Designing a small binder against a 4Fe-4S Mo/W bis-MGD-type domain-containing protein

How does a small protein grip a surface that is part strand and part helix? The strand offers backbone hydrogen bonds, methionines and valines offer greasy patches, and lysines and arginines add positive charge. A binder has to fit all of these at once.

The target, possibly one domain of the full protein: MTVYKFTCIICPLSCDIEVKVENGEIKEIKGYTCPRGKEWAIEEIKNPKRVVMSVIKVKNGNMPTVSVKTTKPIPKTKIPELMKLLAEIEVEAPIKVGQIILENPLGLDTKIVATREVERA

The starting binder, 93 residues long: SEYDIEKIFNELLEFLAEALGNGGFMATLEEEGEDTYIITVNVSKNAKNAKNLAKIIAELLSKLKLPNAKVEAEEVDDDILEFTITIPKEDLQ

Computed backbone of the complex, before any changes:
């Protein structure tokens, strides 16, 4: 059983909504004060988004890879496609923390940025 | 606690990069309830060592002194294996 906790931003009340999910089904939703908050929480569950991390190949670096992450959450269903895209990418050292590797990969509203430094070999 | 979850997650990423070769996986970290961390790793079926990855991850978890951590593997697409690593927060205390 997975419990999701949200602070609703739909209205000034800022309700603390809790959603219990089991076997991919919503079992309980509580803490909302209006139908809009409930509906918003359900949509967050139906289209889950995640910040993802991975590694990308580095050419001429003191390490063969650099860790990267998305700057914003992406739809979980897009992870397989993004993984295949990143597997084909190689970046030239040096690489700095926060360096943008890709903007809007797959048309997604996110960027791929380095999370560590890699020096030239 | 001696280990924090971000350090464990980063060590896992570095280990996976070495074991699988470059760019063959994605990982996420999330909390389940108030007592559990879930790390999800998606790996191409064609990646190096993909078939042995559950065993490899289990060995890493043992070295990190996470006695109640578990690894489960599932095929979630024609080309993707998903490894779910469950880490009780009590192991991090």
């Amino acid at each position: 059983m997975t419990v999701y906790k949200f602070t609703c931003i739909i209205c000034p009340l800022s309700c603390d909504i809790e959603v219990k999910v089991e076997n991919g089904e919503i079992k309980e939703i509580k803490g909302y004060t209006c139908p809009r908050g409930k509906e918003w929480a359900i949509e967050e569950i139906k289209n889950p988004k995640r910040v993802v991390m991975s590694v990308i190949k580095v050419k001429n670096g003191n390490m063969p890879t650099v860790s990267v992450k998305t700057t914003k959450p992406i739809p979980k269903t897009k992870i397989p496609e993004l993984m295949k895209l990143l597997a084909e990418i190689e970046v030239e050292a040096p690489i700095k923390v926060g360096q943008i590797i890709l903007e809007n990969p797959l048309g997604l509203d996110t960027k791929i940025v380095a999370t560590r430094e890699v020096e030239r070999a | 606690s001696e280990y924090d979850i971000e350090k464990i997650f980063n060590e896992l990423l570095e280990f996976l990069a070495e074991a699988l070769g470059n760019g063959g996986f994605m990982a996420t970290l999330e909390e389940e309830g108030e007592d559990t961390y879930i790390i999800t790793v998606n790996v191409s079926k064609n990646a190096k060592n993909a078939k042995n990855l559950a065993k490899i991850i289990a060995e890493l978890l043992s070295k990190l002194k996470l006695p109640n951590a578990k690894v489960e593997a599932e095929e979630v697409d024609d080309d993707i294996l998903e490894f779910t690593i469950t880490i009780p927060k009590e192991d991090l205390q």

At the start, binder F25 and A27, in the first strand, hydrogen-bond to target S54 and M53. The binder's first helix lies over target M53 and V55, while binder M26, N42 and I80 meet the target helix bearing I79 and M83. Every structure and outcome here is computed rather than measured. Each trial edits the best design so far and is compared with it; edited positions are always the binder's.

1. We change S to D at position 44, where the second strand grazes target M83. Which direction does predicted binding move? Result: Nowhere; it stays about flat, and S44 remains. Aspartate also just brushes M83, so this position probably lies too near the rim to matter much.

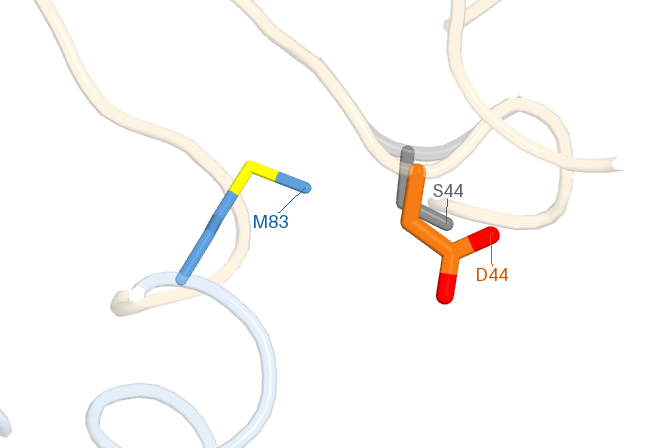
S to D at position 44 beside target M83, with the old side chain gray, the new one orange and target residues blue. Throughout, dashed lines are the polar contacts of just the one model drawn; a bond that most other predictions lack is treated as absent in the text.

2. We change L to D at position 13, where the first helix rests on target M53. Does predicted binding get worse or better? Result: Worse, most likely. The model finds no convincing placement for this variant. A carboxylate probably cannot make up for the water it would shed against a greasy methionine.

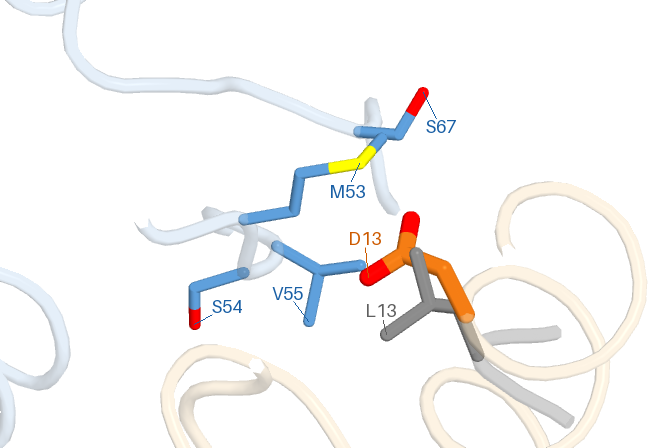
L to D at position 13, with target M53, S54, V55 and S67.

3. We change N to A at position 22, a loop residue touching target K57 and T65. Say whether this raises predicted binding. Result: It does, and we keep the edit. Alanine retains K57 and trades T65 for target V55 and I56. The small nonpolar group seems to let the loop settle against the hydrophobic part of the strand.

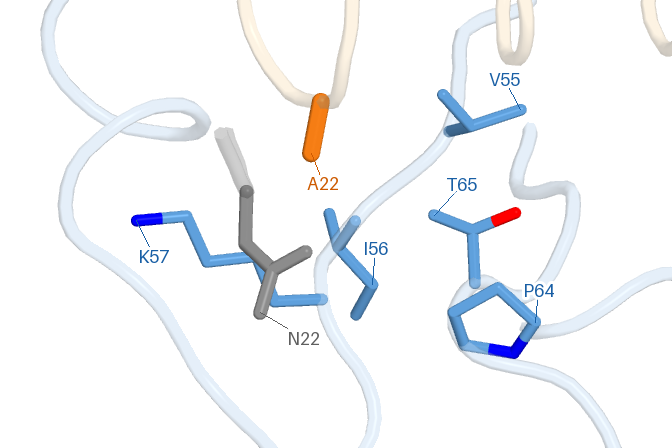
N to A at position 22, with target V55, I56, K57, P64 and T65.

4. We change G to A at position 23, in the same loop, which skims target V55, M83, L86 and A87. Would you expect this to destabilise the complex? Result: Yes, the complex is likely destabilised. A23 brushes only V55, and binder A22 loses target V55 and I56. The loop may need glycine's tiny size or unusual backbone freedom.

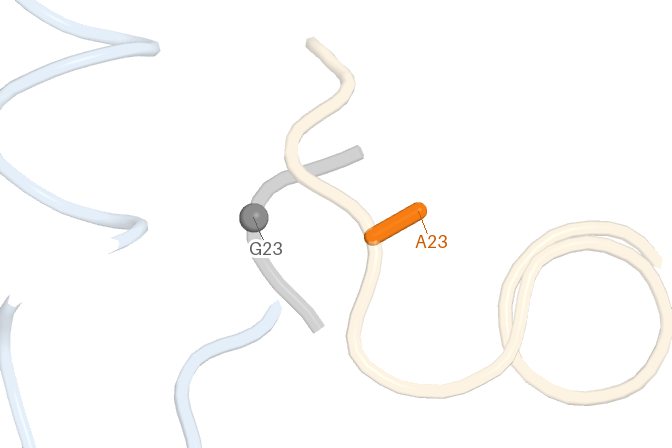
G to A at position 23, with the old binder laid onto the new pose and no target residue near enough to draw.

5. We change M to A at position 26, a first-strand residue reaching target V52, S54, I79, L82, M83 and L86. Which way does predicted binding go? Result: Upward, so A26 is carried forward. Alanine holds only M83; binder E14 also loses its salt bridge to target R116, and binder A22 leaves target V55. Lost contacts cannot explain a gain, but methionine may have been crowding the space between the target's strand and helix.

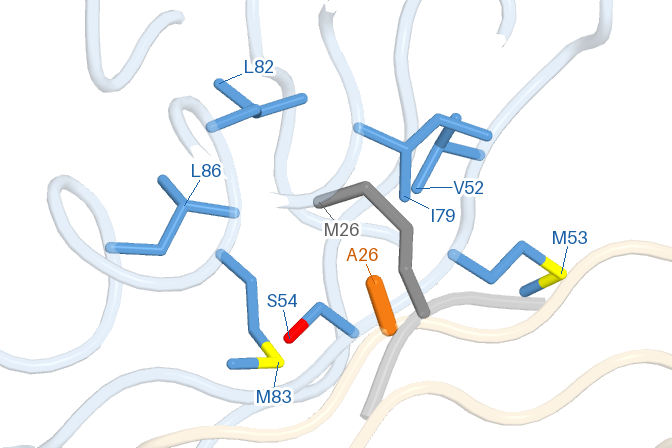
M to A at position 26, with target V52, S54, I79, L82, M83 and L86.

6. We change A to I at position 26, where alanine touches target M83. Can you tell whether modelled binding gets worse or better? Result: Worse, most likely. Isoleucine adds target V52, I79 and L82, but binder F25 stops resting against target S54. Bulk here may wedge the neighbouring strands apart.

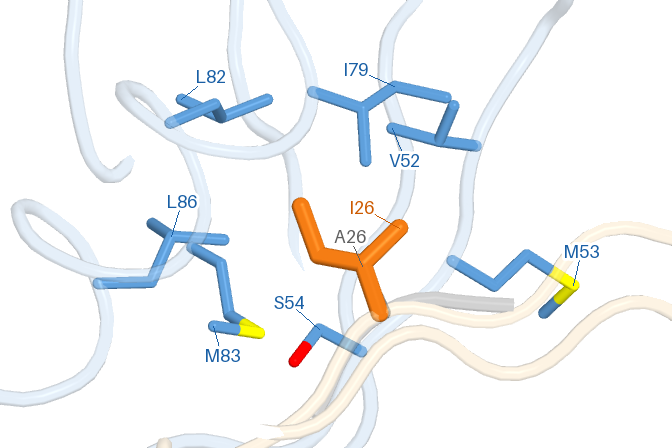
A to I at position 26, with target V52, S54, I79, L82 and M83.

7. We change A to L at position 26, against target M83, and D to M at position 77, a third-strand residue salt-bridged to target K84. Say whether the pair raises predicted binding. Result: It doesn't; it lowers it. Leucine reaches the same residues as isoleucine, while M77 only skims target K76, T77 and P80. Binder E14 regains target R116, but binder D79 and I80 lose target K84 and M83. Crowding or lost charge pairing could be responsible.

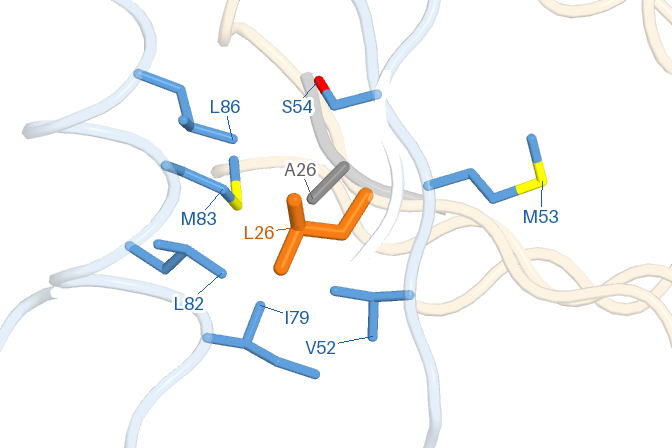
A to L at position 26, with target V52, I79, L82 and M83.

8. We change D to E at position 4, which has no lasting target contact, and F to L at position 9, which lies on target M53. Both are in the first helix. Would you expect a less stable complex? Result: No, it is likely stabilised, and both edits stay. E4 remains clear of the target and L9 keeps M53. Binder E14 regains target R116 as binder D79 loses target K84. Leucine may fit more neatly, or glutamate may steady the helix; the pair leaves this open.

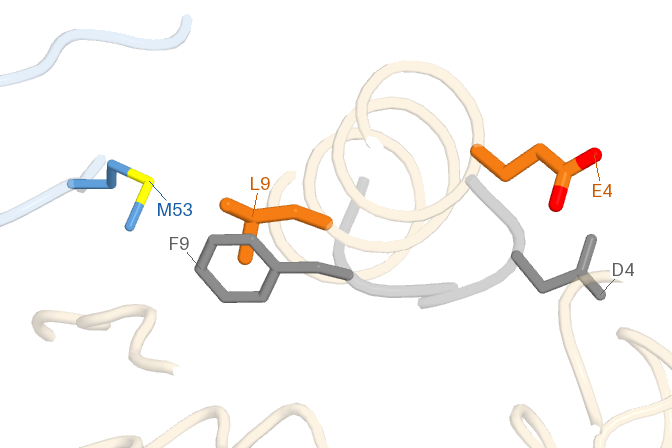
F to L at position 9 and D to E at position 4, with target M53.

9. We change L to W at position 13, again over target M53. Where does predicted binding head? Result: Downward. Tryptophan touches M53, but binder L9 no longer does, as though the large ring displaced it. Taken with the aspartate trial, this suggests a place for a nonpolar side chain of moderate size.

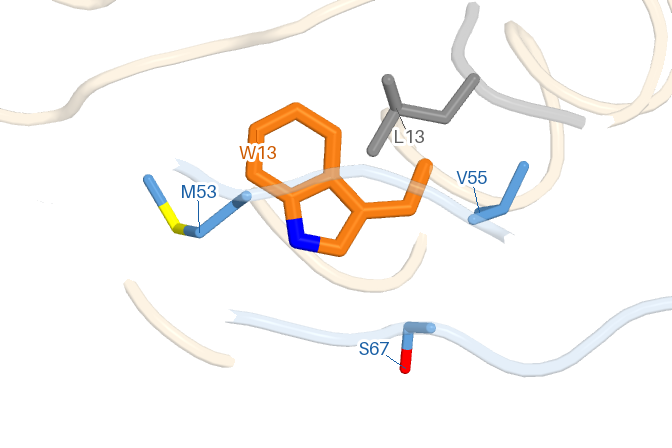
L to W at position 13, with target M53, V55 and S67.

10. We change E to K at position 14, the helix residue paired with target R116, and F to Y at position 25, which hydrogen-bonds to target S54 and rests against S54 and V55. Is predicted binding worse or better? Result: Worse, most likely. K14 finds no steady partner, though binder D79 recovers target K84. Tyrosine keeps the hydrogen bond and V55 but loses the snug fit against S54. Either the reversed charge or the added hydroxyl could be the cost.

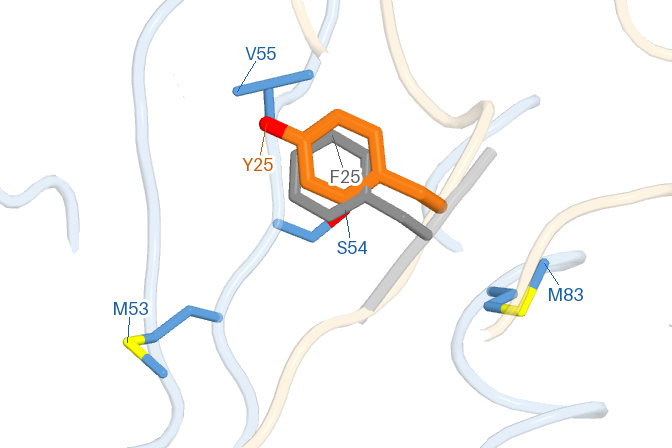
F to Y at position 25, with target M53, S54, V55 and M83.

11. We change E to V at position 14, editing only the partner of target R116. Say whether predicted binding rises. Result: It doesn't; it falls. Valine merely grazes R116. The missing salt bridge may contribute, but trial 5 improved while losing it, so valine's poor fit to helices may matter too.

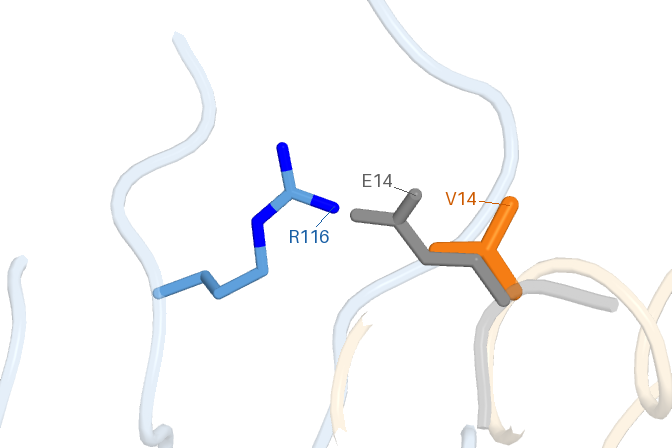
E to V at position 14, with target R116.

12. We change L to I at position 9, on target M53, and A to Q at position 26, on target M83. Would you expect these edits to destabilise the complex? Result: Yes, the predicted loss is large. I9 keeps M53, and Q26 touches target I79 and M83. Binder N10 gains hydrogen bonds to target S67 and T115, and binder L13 meets target S54, but binder F25 loses its packing there. A larger, polar residue in a tight, greasy space is a plausible cause, although isoleucine's branching could also disturb the helix.

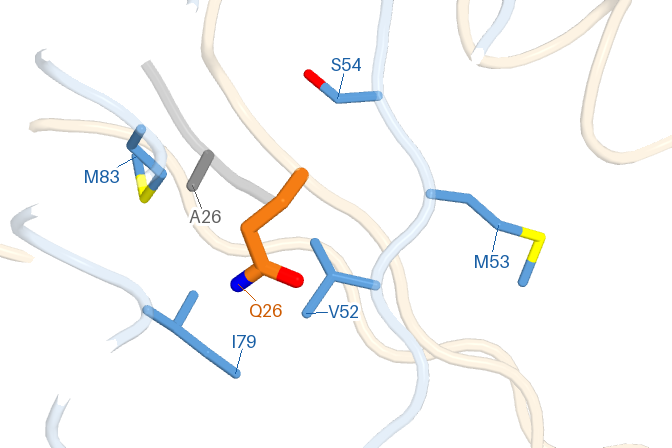
A to Q at position 26, with target V52, M53, S54, I79 and M83.

13. We change A to I at position 27, whose backbone pairs with that of target M53, and E to A at position 30, salt-bridged to target R50 from the same strand. Which direction does predicted binding take? Result: Upward, and we keep both. I27 preserves the hydrogen bond and adds side-chain contact with M53, while A30 lies against R50. Binder L13 shifts from M53 to target V55 and S67, and binder E82 pairs with target K76. Isoleucine suits strands and may cover M53 well, but neither edit is tested alone.

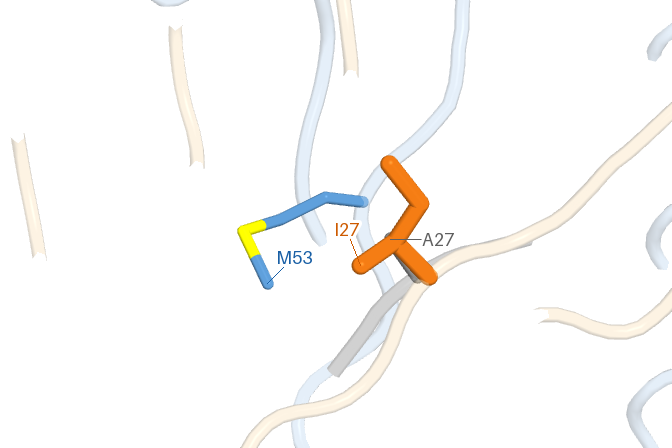
A to I at position 27, with target M53.

14. We change E to K at position 14, opposite target R116, and I to E at position 80, where the fourth strand meets target P80 and M83. Does modelled binding get worse or better? Result: Most likely neither, so both edits are set aside. K14 has no steady contact, E80 keeps only P80, and binder L13 slides to target M53 and S54. Unless the edits offset each other, the R116 salt bridge looks dispensable here.

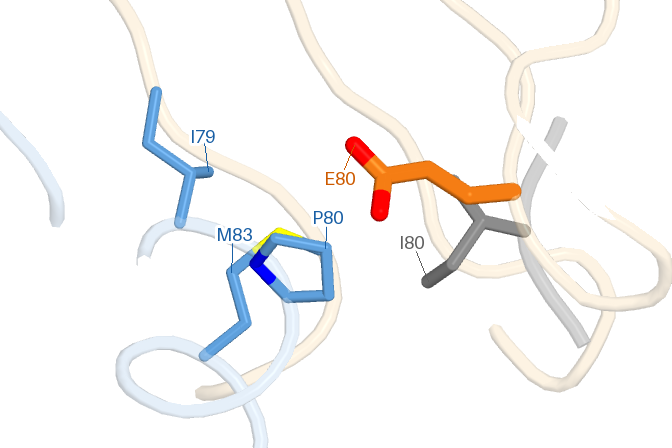
I to E at position 80, with target I79, P80 and M83.

15. We change F to Y at position 25, against target S54 and V55, and E to D at position 31, a first-strand residue brushing target T2. Say whether this raises predicted binding. Result: It doesn't; it lowers it sharply. Tyrosine again keeps its hydrogen bond but loses packing against S54. D31 has no steady contact, and binder E82 loses target K76. Tyrosine now appears in two losing pairs, which casts suspicion on its hydroxyl without isolating it.

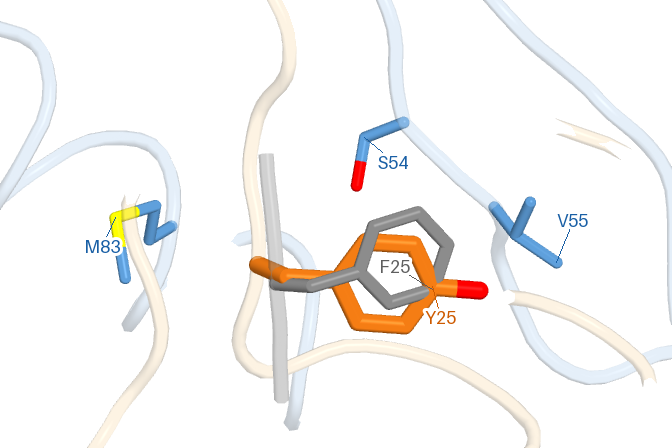
F to Y at position 25, with target S54, V55 and M83.

16. We change I to T at position 80, next to target P80 and M83. Would you expect the complex to be destabilised? Result: No, its stability likely stays about the same, and I80 remains. Threonine keeps P80 and gives up M83, while binder A22 and D79 pick up target K57 and K84. Like glutamate, it suggests that this position tolerates polarity.

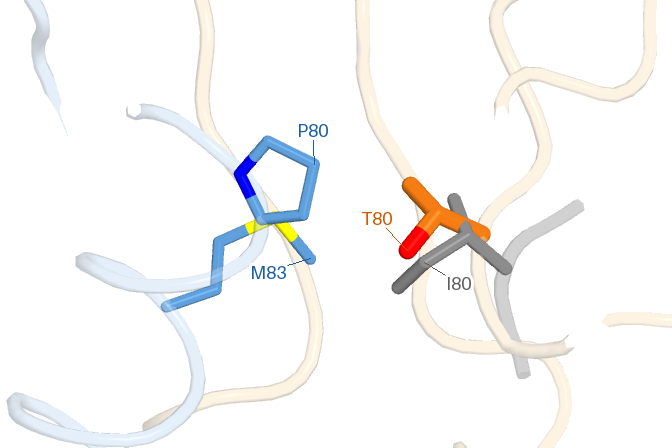
I to T at position 80, with target P80 and M83.

17. We change L to W at position 9, on target M53, and E to A at position 82, the fourth-strand partner of target K76. Which way does predicted binding move? Result: Downward. W9 keeps M53, but A82 loses the salt bridge. Binder L13 moves back to M53, binder T28 leaves target V52, and binder L29 gains a backbone hydrogen bond to target V51. Either the ring's bulk or the missing charge may be to blame.

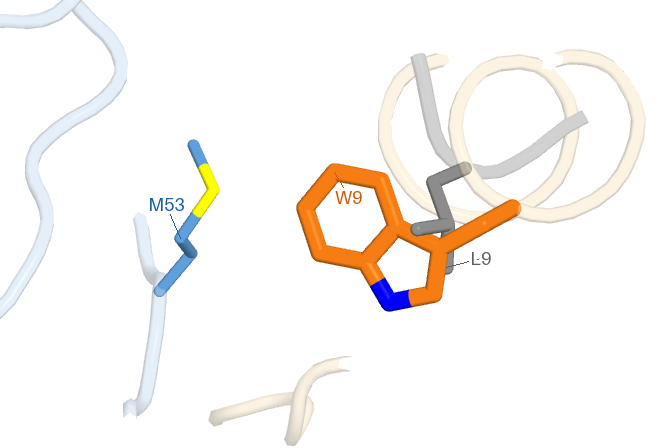
L to W at position 9, with target M53.

18. We change G to Y at position 23, skimming target V55, M83 and A87, and I to H at position 27, which hydrogen-bonds to and covers target M53. Is predicted binding worse or better? Result: Far worse, most likely. No trustworthy bound structure emerges. Tyrosine may overwhelm a loop where even alanine was unfavourable, and histidine may be too polar for M53.

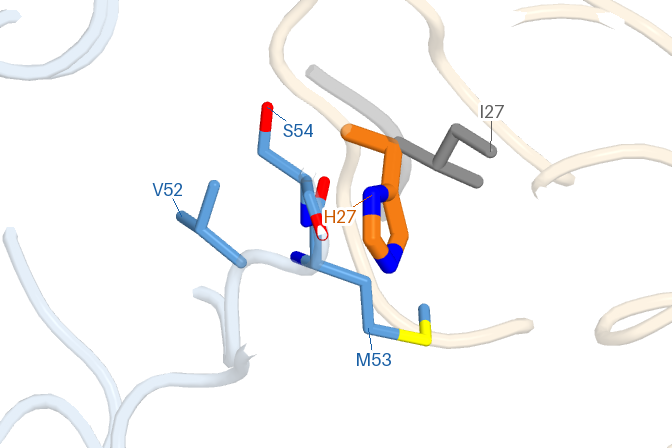
I to H at position 27, with the variant laid onto the earlier design's pose beside target V52, M53 and S54.

19. We change A to V at position 73, a third-strand residue without lasting target contact. Say whether this raises predicted binding. Result: It doesn't; binding is about flat, and A73 stays. Valine also makes no steady contact, which probably explains the indifference.

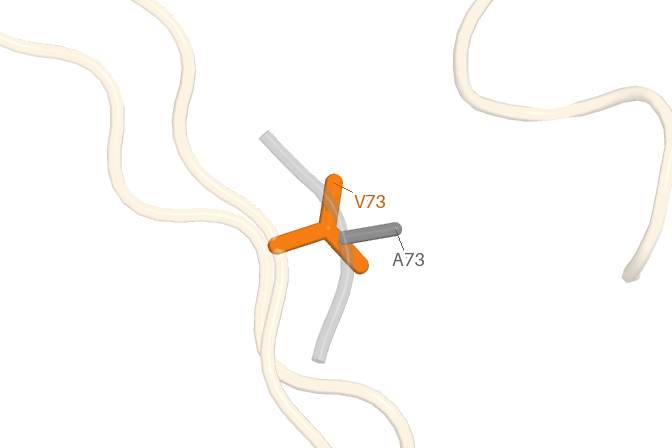
A to V at position 73, with no target residue near enough to draw.

The best design overall comes from trial 13. It carries D to E at position 4, F to L at 9, N to A at 22, M to A at 26, A to I at 27 and E to A at 30. Its predicted binding is far better than the starting binder's, and its interface is modelled with confidence.

Its sequence: SEYEIEKILNELLEFLAEALGAGGFAITLAEEGEDTYIITVNVSKNAKNAKNLAKIIAELLSKLKLPNAKVEAEEVDDDILEFTITIPKEDLQ

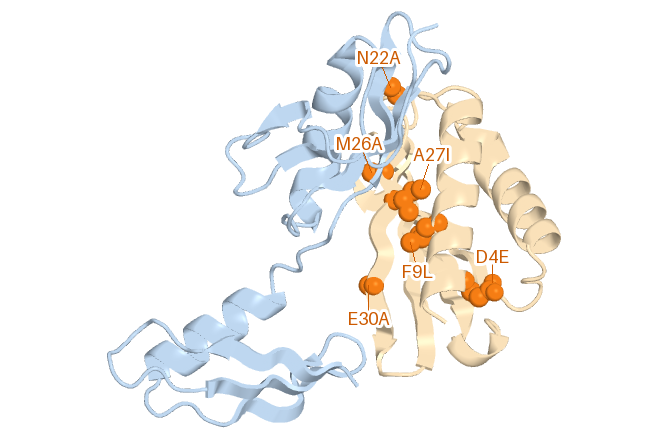
The whole final complex, with the target pale blue, the binder pale orange and side chains that differ from the start as orange spheres.

What, then, does this target want? The predictions favor a binder strand that hydrogen-bonds to target M53 and S54 through positions 27 and 25, with nonpolar cover over target M53 and V55. Binder L9, L13, A17, F25 and I27 provide that cover, although L9 and I27 each arrived with a second edit. The predictions also favor small residues at the close approaches: alanine at 22, glycine at 23 and alanine at 26, facing target M83.

Around this core, binder E14 and E82 pair with target R116 and K76, but salt bridges come and go without reliably tracking the outcome, and binder positions 44, 73 and 80 tolerate the edits tried. The predictions argue against aspartate or tryptophan at 13, valine at 14, enlarging 23 or 26 and, less certainly, tyrosine at 25. At position 26 especially, they favor leaving room over adding contacts.